# Fitting a nanobody to Arabidopsis TRM112 homolog B

The target is multifunctional methyltransferase subunit TRM112 homolog B from Arabidopsis thaliana. Its site combines a helix near the N-terminus, a second helical patch and loops toward the C-terminus.

Target sequence: MRLIVHNMLSCNIKGVVNKFPLRIEAEKVTVKEVDFNPDFLRYMFAKIDWKALVDGARSMEYTELPDNAPDTTTLESDETFLRKFHHALLELHLEEGSLVCPETGRKFSVSKGIPNMLLHEDEV

Starting nanobody (VHH, 116 residues): QLQLVESGGGLVQAGGSLRLSCTASGSTILMGWFRQGPGKEREFVAYIAVILGDTYYADSVKGRFTISRDNAKNTLYLQMNSLKSEDTAVYYCAAKSGFGGIAAVWGKGTRVTVSS

Backbone model:
Amino acid sequence: MRLIVHNMLSCNIKGVVNKFPLRIEAEKVTVKEVDFNPDFLRYMFAKIDWKALVDGARSMEYTELPDNAPDTTTLESDETFLRKFHHALLELHLEEGSLVCPETGRKFSVSKGIPNMLLHEDEV
Amino acid sequence: QLQLVESGGGLVQAGGSLRLSCTASGSTILMGWFRQGPGKEREFVAYIAVILGDTYYADSVKGRFTISRDNAKNTLYLQMNSLKSEDTAVYYCAAKSGFGGIAAVWGKGTRVTVSS
């Protein structure tokens, strides 16, 4: 599971108010190279939850991201920042571990990079 | 408002195949299939991270089911092969339109019955 996907996932347990982010308990992390695309990274920066990305990356032992989201000038001119963002967002893989509901503490396993999201849901 | 419409459910013999479809009325970043069997809770089947094409499968369907998406039609597919009676359920499409704490939207479901 990549952190871009983690930034899309929330706890779907019925009655949970605090659904996001899921806390990561990492057991195995791998790195897989992805071609660098600065235009995609600038596009994604405006859309993702930065705090969740930083916390997720730290849970996977990657501490190179700034705590506060940088300004748009940094996105346009700082390639070193963009490469750190790229690495965290797209190249870190949680292979084994758990995703934890922030309110209930319920754990959803991650095995072979696949989050297992068994959920109780209301019908539409 | 994002809306999801499922189709392609029906009655099929064990070992048979079906393809489910889900058409979204707007842009999505995450789409997936869930199912609810008789007397069971709703469970994860498969999902796709739309932007990157990353796919994820429940162990019970891995190697038998394939999730895919037609970007031009804004339509999610679930190809279900080698169907078993345990696959009998209502299949729900779910999607998110945004990152972070944005709530998922659910379709009304499509029924799949696998006869022995």

Numbering runs sequentially along each chain, without an antibody numbering scheme. Every structure and binding outcome here comes from computation rather than experiment.

At the start, binder Ile29, Leu30, Ala49, Lys96 and Phe99 surround target Met8 on the N-terminal helix, while binder Ile51 rests on target Phe40 and Met44. Each mutant carries substitutions in the binder and is compared with its parent, the best design so far.

## Around the N-terminal helix

Q: Does Ala49Pro/Val50Ile/Ile102Glu retain, exceed or fall short of the parent's binding?

A: It roughly retains it, by prediction, and the parent stays. Binder residue 49 leaves target Met8 and only grazes target Val5, while binder Glu102 gains a backbone hydrogen bond with target Ser10. The nanobody shifts, reaching target Leu118 and Leu119 but losing a contact with His120. These changes may cancel out.

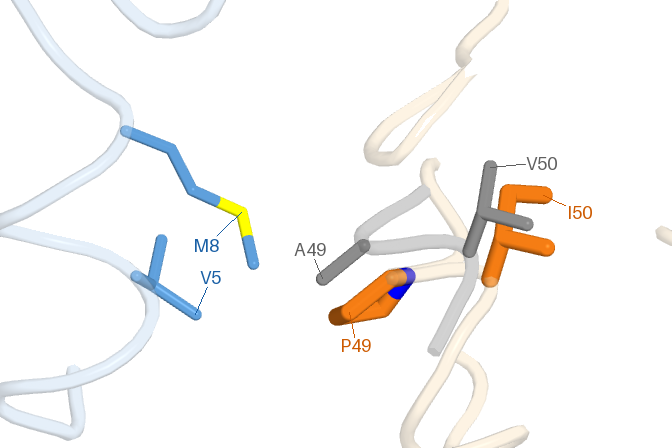
Ala49Pro/Val50Ile near target Val5 and Met8, with old side chains gray, new ones orange and target residues blue. Throughout, dashed lines are the polar contacts of just the one model drawn; the description keeps to bonds found in a majority of the models.

Q: What is the net effect of Leu30Val/Ile102Ala on binding?

A: A predicted net loss. The shorter binder Val30 still touches target Met8, and binder Arg42 gains a salt bridge to target Asp122, so the contacts do not explain the decline.

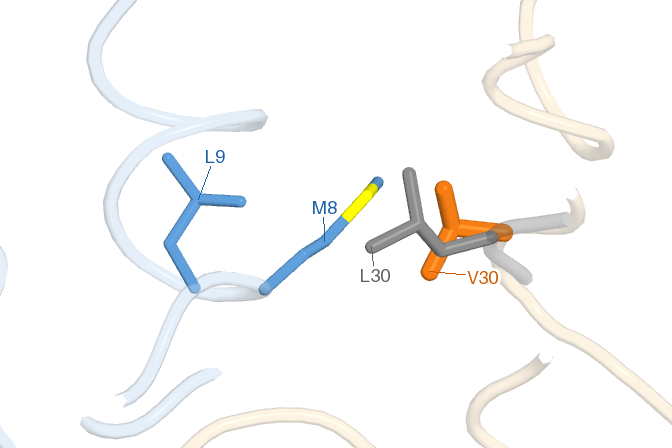
Leu30Val beside target Met8 and Leu9.

Q: What is the expected binding outcome of Ala49Ile/Val50Ile/Ile51Ser?

A: Probably improved binding, and this mutant becomes the parent. Binder Ile49 settles against target Val5, whereas alanine touches Met8. Binder Ser51 keeps target Phe40 but releases Met44, and binder residue 50 has no lasting contact either way.

The nanobody shifts, bringing its Leu30 and Phe34 onto target Leu119 and its Phe44 onto target Leu118. This broader hydrophobic contact may explain the gain, though no single substitution can take credit.

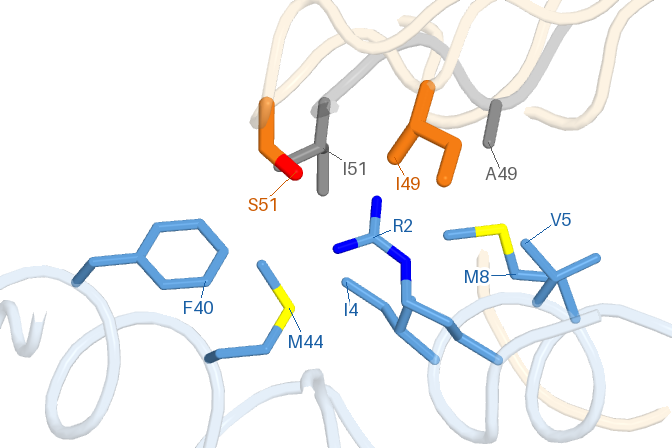
Ala49Ile/Ile51Ser among target Val5, Met8, Phe40 and Met44.

## Between target Met8 and the C-terminal leucines

Q: Does Ile29Leu/Leu30Val match, exceed or fall short of the parent?

A: Its predicted binding falls short. Binder residue 29 stays on target Met8, but binder residue 30 trades Met8 for target Leu118 while keeping Leu119. Binder Phe44 loses target Leu118, and binder Tyr56 loses a hydrogen bond to target Arg2, so the cost may be spread across the interface.

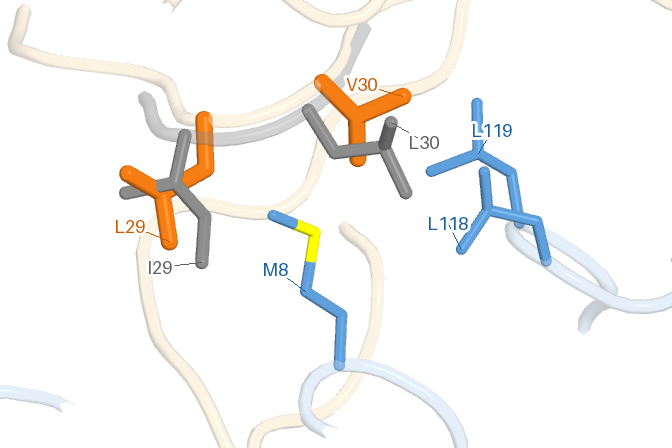
Ile29Leu/Leu30Val with target Met8, Leu118 and Leu119.

Q: What is the net effect of Leu30Val/Ile102Ala on the present parent?

A: A net loss in modelled binding. Both positions keep their contacts, including binder residue 30's with target Met8 and Leu119. However, binder Phe44 again loses target Leu118, and binder Tyr56 and Trp106 lose hydrogen bonds. The smaller side chains may subtly change how the surfaces meet.

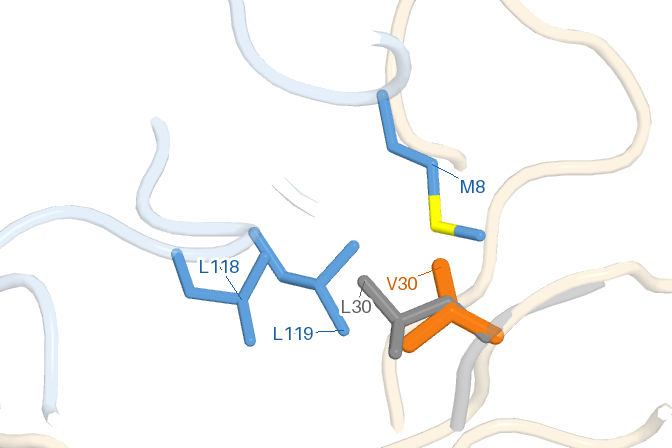
Leu30Val with target Met8, Leu118 and Leu119.

## The helical patch at target Phe40

Q: What should we expect from Leu30Val/Ser51Pro?

A: Probably diminished binding. Binder Val30 keeps leucine's partners, and binder Pro51 adds target Met44 to Phe40. Yet binder Lys96 stops packing against target Met8, and the same binder Phe44 and Tyr56 contacts disappear, perhaps outweighing the additions.

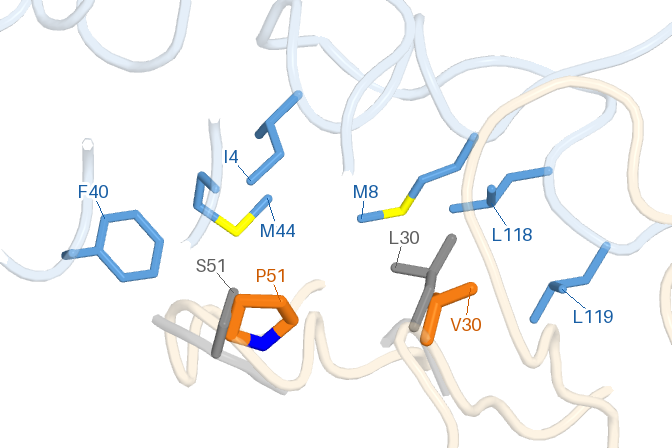
Leu30Val/Ser51Pro near target Met8, Phe40, Met44 and Leu119.

Q: Does Ile29Leu/Ser51Pro retain, exceed or fall short of the parent's binding?

A: It is predicted to exceed it, and becomes the parent. Binder residues 29 and 51 stay on target Met8 and Phe40 respectively, and binder Phe99 gains target Ile4. Proline restricts the backbone and may steady its loop. Each substitution has already appeared in a losing mutant with Leu30Val, which casts suspicion on that valine.

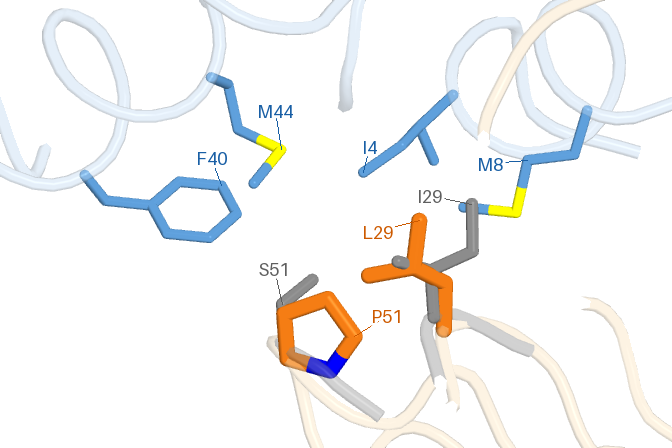
Ile29Leu/Ser51Pro with target Ile4, Met8, Phe40 and Met44.

## The binder loop at target Asn7

Q: What net effect does Tyr47Phe/Gly100Trp/Ala104Phe have?

A: A large predicted loss in binding. Binder Trp100 keeps the backbone hydrogen bond to target Asn7 and adds target Phe20. But binder Phe47 gives up target Ile114 and Leu118, and binder Phe104 moves from target Leu119 to Leu9 and Leu118.

The nanobody shifts, taking its Leu30 and Phe34 off target Leu119 and placing its Glu41 near the like-charged target Glu123. Two new bulky side chains may be more than the original fit can accommodate.

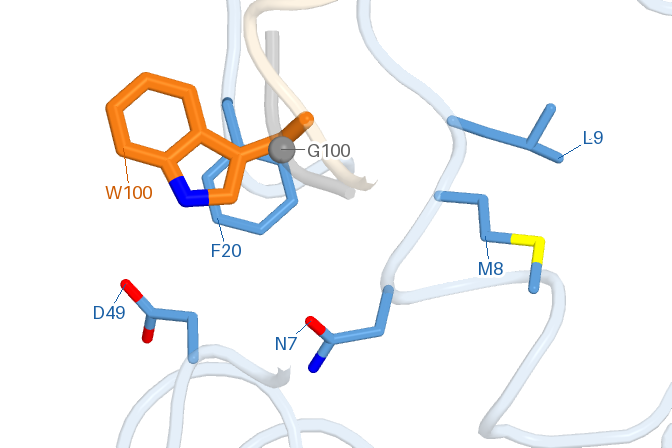
Gly100Trp near target Asn7, Met8, Leu9 and Phe20.

Q: What is the expected outcome of Ile49Val/Phe99Val/Gly100Ser?

A: Probably weaker binding. Binder Phe99 reaches target Ile4, Asn7, Met8, Met44, Lys47 and Ile48, whereas valine misses Ile4 and Met44. Binder Val49 merely brushes target Val5. Binder Ser100 adds a hydrogen bond with target Asn7 and contact with Phe20, apparently too little to repay the lost hydrophobic packing.

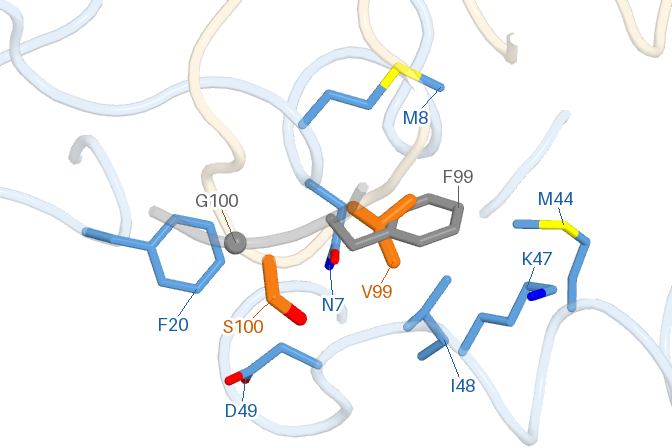
Phe99Val/Gly100Ser among target Asn7, Met8, Phe20, Met44, Lys47 and Ile48.

## The helix face at target Val5

Q: Does Leu30Ala/Ile49Leu/Lys96Ser match, exceed or fall short of the parent?

A: It falls short in computed binding. Binder Leu49 adds target Met8 to Val5, but binder Ala30 scarcely reaches Met8 and loses target Leu119. Binder Ser96 loses both lysine's hydrogen bond to the target Met8 backbone and its contact with Leu119. The nanobody shifts, plausibly because two bridges between helix and loop are gone.

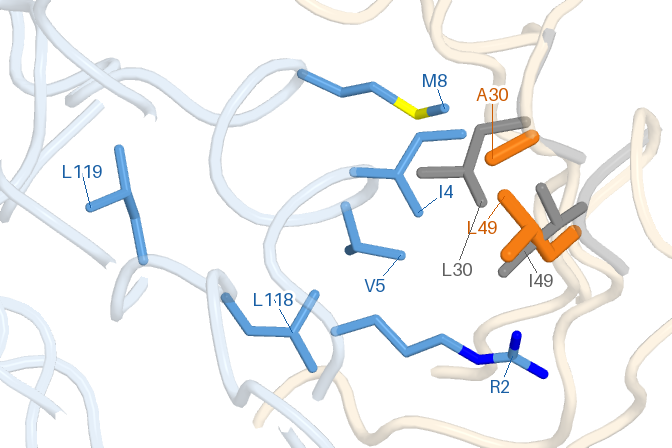
Leu30Ala/Ile49Leu with target Val5, Met8, Leu118 and Leu119.

Q: What is the net effect of Leu30Val/Ile49Leu?

A: A predicted net loss in binding. Binder residue 49 keeps target Val5, while binder Val30 holds target Met8 but drops Leu119. Binder Phe44 also leaves target Leu118. Valine is shorter than leucine and branches closer to the backbone, so it may support the surrounding fit less well.

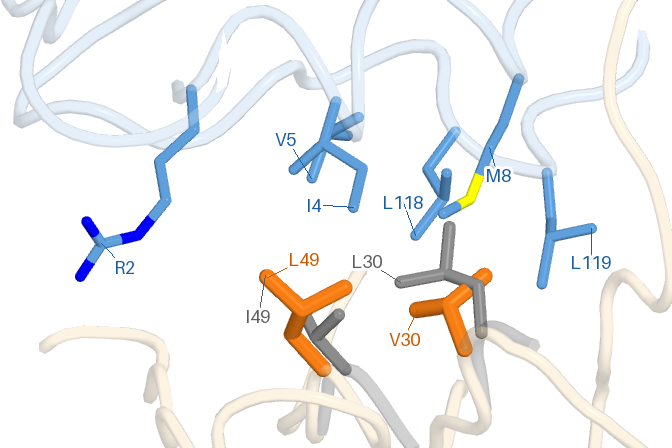
Leu30Val/Ile49Leu with target Val5, Met8, Leu118 and Leu119.

Q: What binding outcome is expected for Thr28Pro/Ile49Leu?

A: Probably improved binding, and both substitutions are carried forward. With binder Leu30 intact, binder Leu49 covers target Ile4 as well as Val5. Binder Leu52 moves from target Phe40 to Arg2 and Val34, and binder Tyr56 gains a hydrogen bond to target His93. Binder residue 28 makes no persistent target contact before or after, so any contribution from proline is presumably indirect.

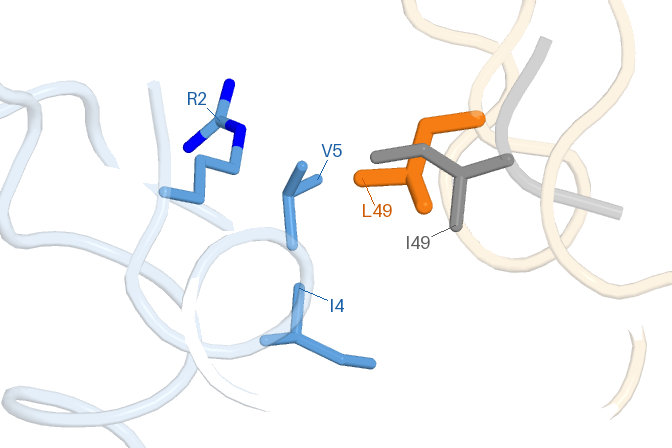
Ile49Leu beside target Arg2, Ile4 and Val5.

## Across target Phe40, Met8 and Leu119

Q: Does Leu29Ile/Pro51Ile retain, exceed or fall short of the parent's binding?

A: It is predicted to fall short. Binder residue 29 keeps target Met8, while binder Ile51 exchanges target Phe40 for Ile4 and Met44. Binder Leu49 slips from target Ile4 and Val5 onto Met8, suggesting that these substitutions disturb a neighbor's fit.

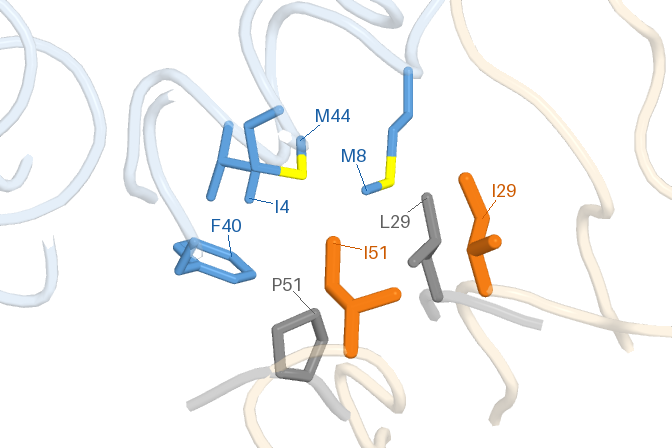
Leu29Ile/Pro51Ile with target Ile4, Met8, Phe40 and Met44.

Q: What net effect follows from Leu29Ile/Pro51Ile/Ala104Pro?

A: A large loss in modelled binding. All three positions keep their partners, and binder Ile51 adds target Met44. However, binder Leu30 loses target Met8 and Leu119, and binder Glu41 approaches the acidic target Glu121 and Asp122.

Only Ala104Pro separates this mutant from the previous one, so it accounts for the extra decline in this setting. Proline still touches target Leu119, but its rigid backbone may distort the binder loop.

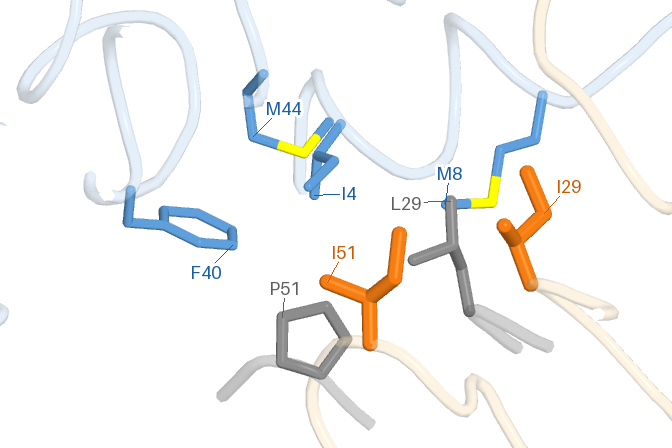
Leu29Ile/Pro51Ile near target Ile4, Met8, Phe40 and Met44.

Q: What is the expected outcome of Leu30Ala/Lys96Ser?

A: Probably much weaker binding. Binder Ala30 keeps target Met8 but loses Leu118 and Leu119. Binder Ser96 loses the hydrogen bond to the target Met8 backbone and only skims Met8 and Leu119. Together, the small side chains seem unable to tie helix and loop together.

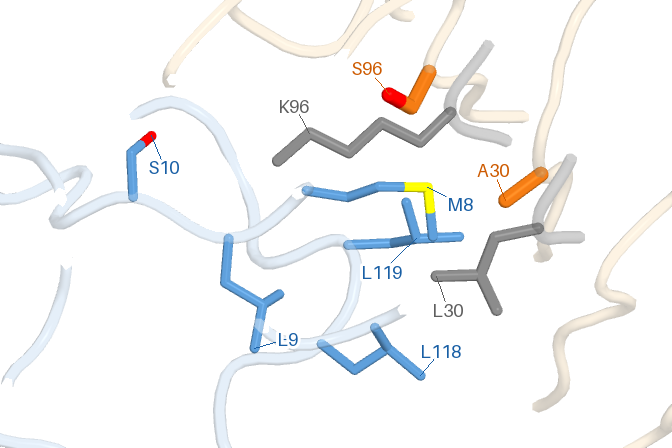
Leu30Ala/Lys96Ser with target Met8, Leu118 and Leu119.

Q: Does Pro28Thr/Leu29Ile/Pro51Ile match, exceed or fall short of the parent?

A: Its predicted binding falls short. Binder residue 28 still has no regular partner, binder Ile29 keeps target Met8, and binder Ile51 adds target Met44 to Phe40. Binder Leu49 loses target Ile4, and binder Leu52 returns from target Arg2 and Val34 to Phe40. Undoing that arrangement may be the cost.

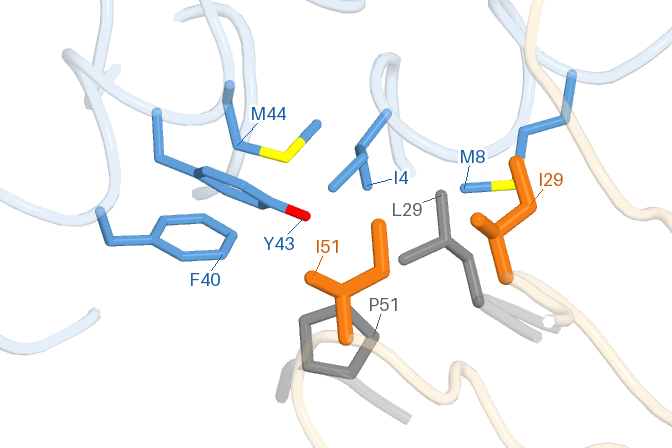
Leu29Ile/Pro51Ile among target Ile4, Met8, Phe40, Tyr43 and Met44.

## The whole interface

The best design is the Thr28Pro/Ile49Leu mutant, which differs from the start by Thr28Pro/Ile29Leu/Ala49Leu/Val50Ile/Ile51Pro. Its predicted binding is far better than the starting nanobody's, and its interface is modelled with confidence.

Final sequence: QLQLVESGGGLVQAGGSLRLSCTASGSPLLMGWFRQGPGKEREFVAYILIPLGDTYYADSVKGRFTISRDNAKNTLYLQMNSLKSEDTAVYYCAAKSGFGGIAAVWGKGTRVTVSS

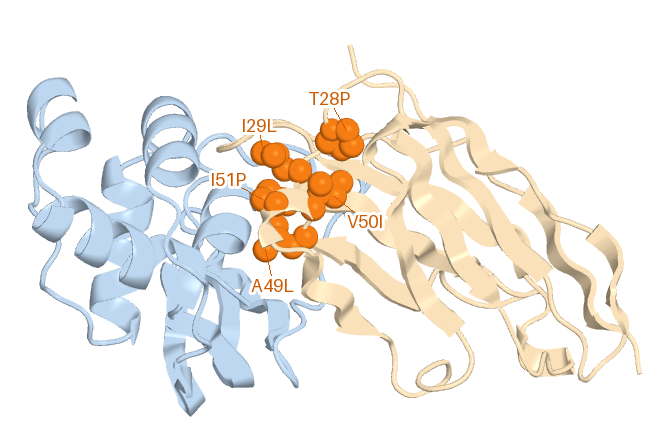
The final complex, with the target pale blue, the binder pale orange and side chains that differ from the start as orange spheres.

The predictions favor a binder that holds the target's N-terminal helix and C-terminal loop at once. Binder Leu30 and Lys96 both have the length to span target Met8 and Leu119, and the lysine also bonds to the Met8 backbone. The large aromatic binder Phe99 links the two helical patches, while binder Phe34, Phe44, Tyr47 and Trp106 cover the loop. Salt bridges join binder Arg42, Asp54 and Asp59 to target Glu121, Arg2 and Lys112 respectively.

They also favor leucine at binder position 49 against target Ile4 and Val5, leucine at 29 against target Met8, and proline at 51 against target Phe40, although each arrives alongside other substitutions.

In the binder, the predictions argue against shortening Leu30, since every mutant that does so fares worse, and against proline at 104. More tentatively, they disfavor shrinking Lys96 or Phe99, adding large aromatics at 100 and 104 together, and any fit that brings Glu41 close to the target's acidic tail.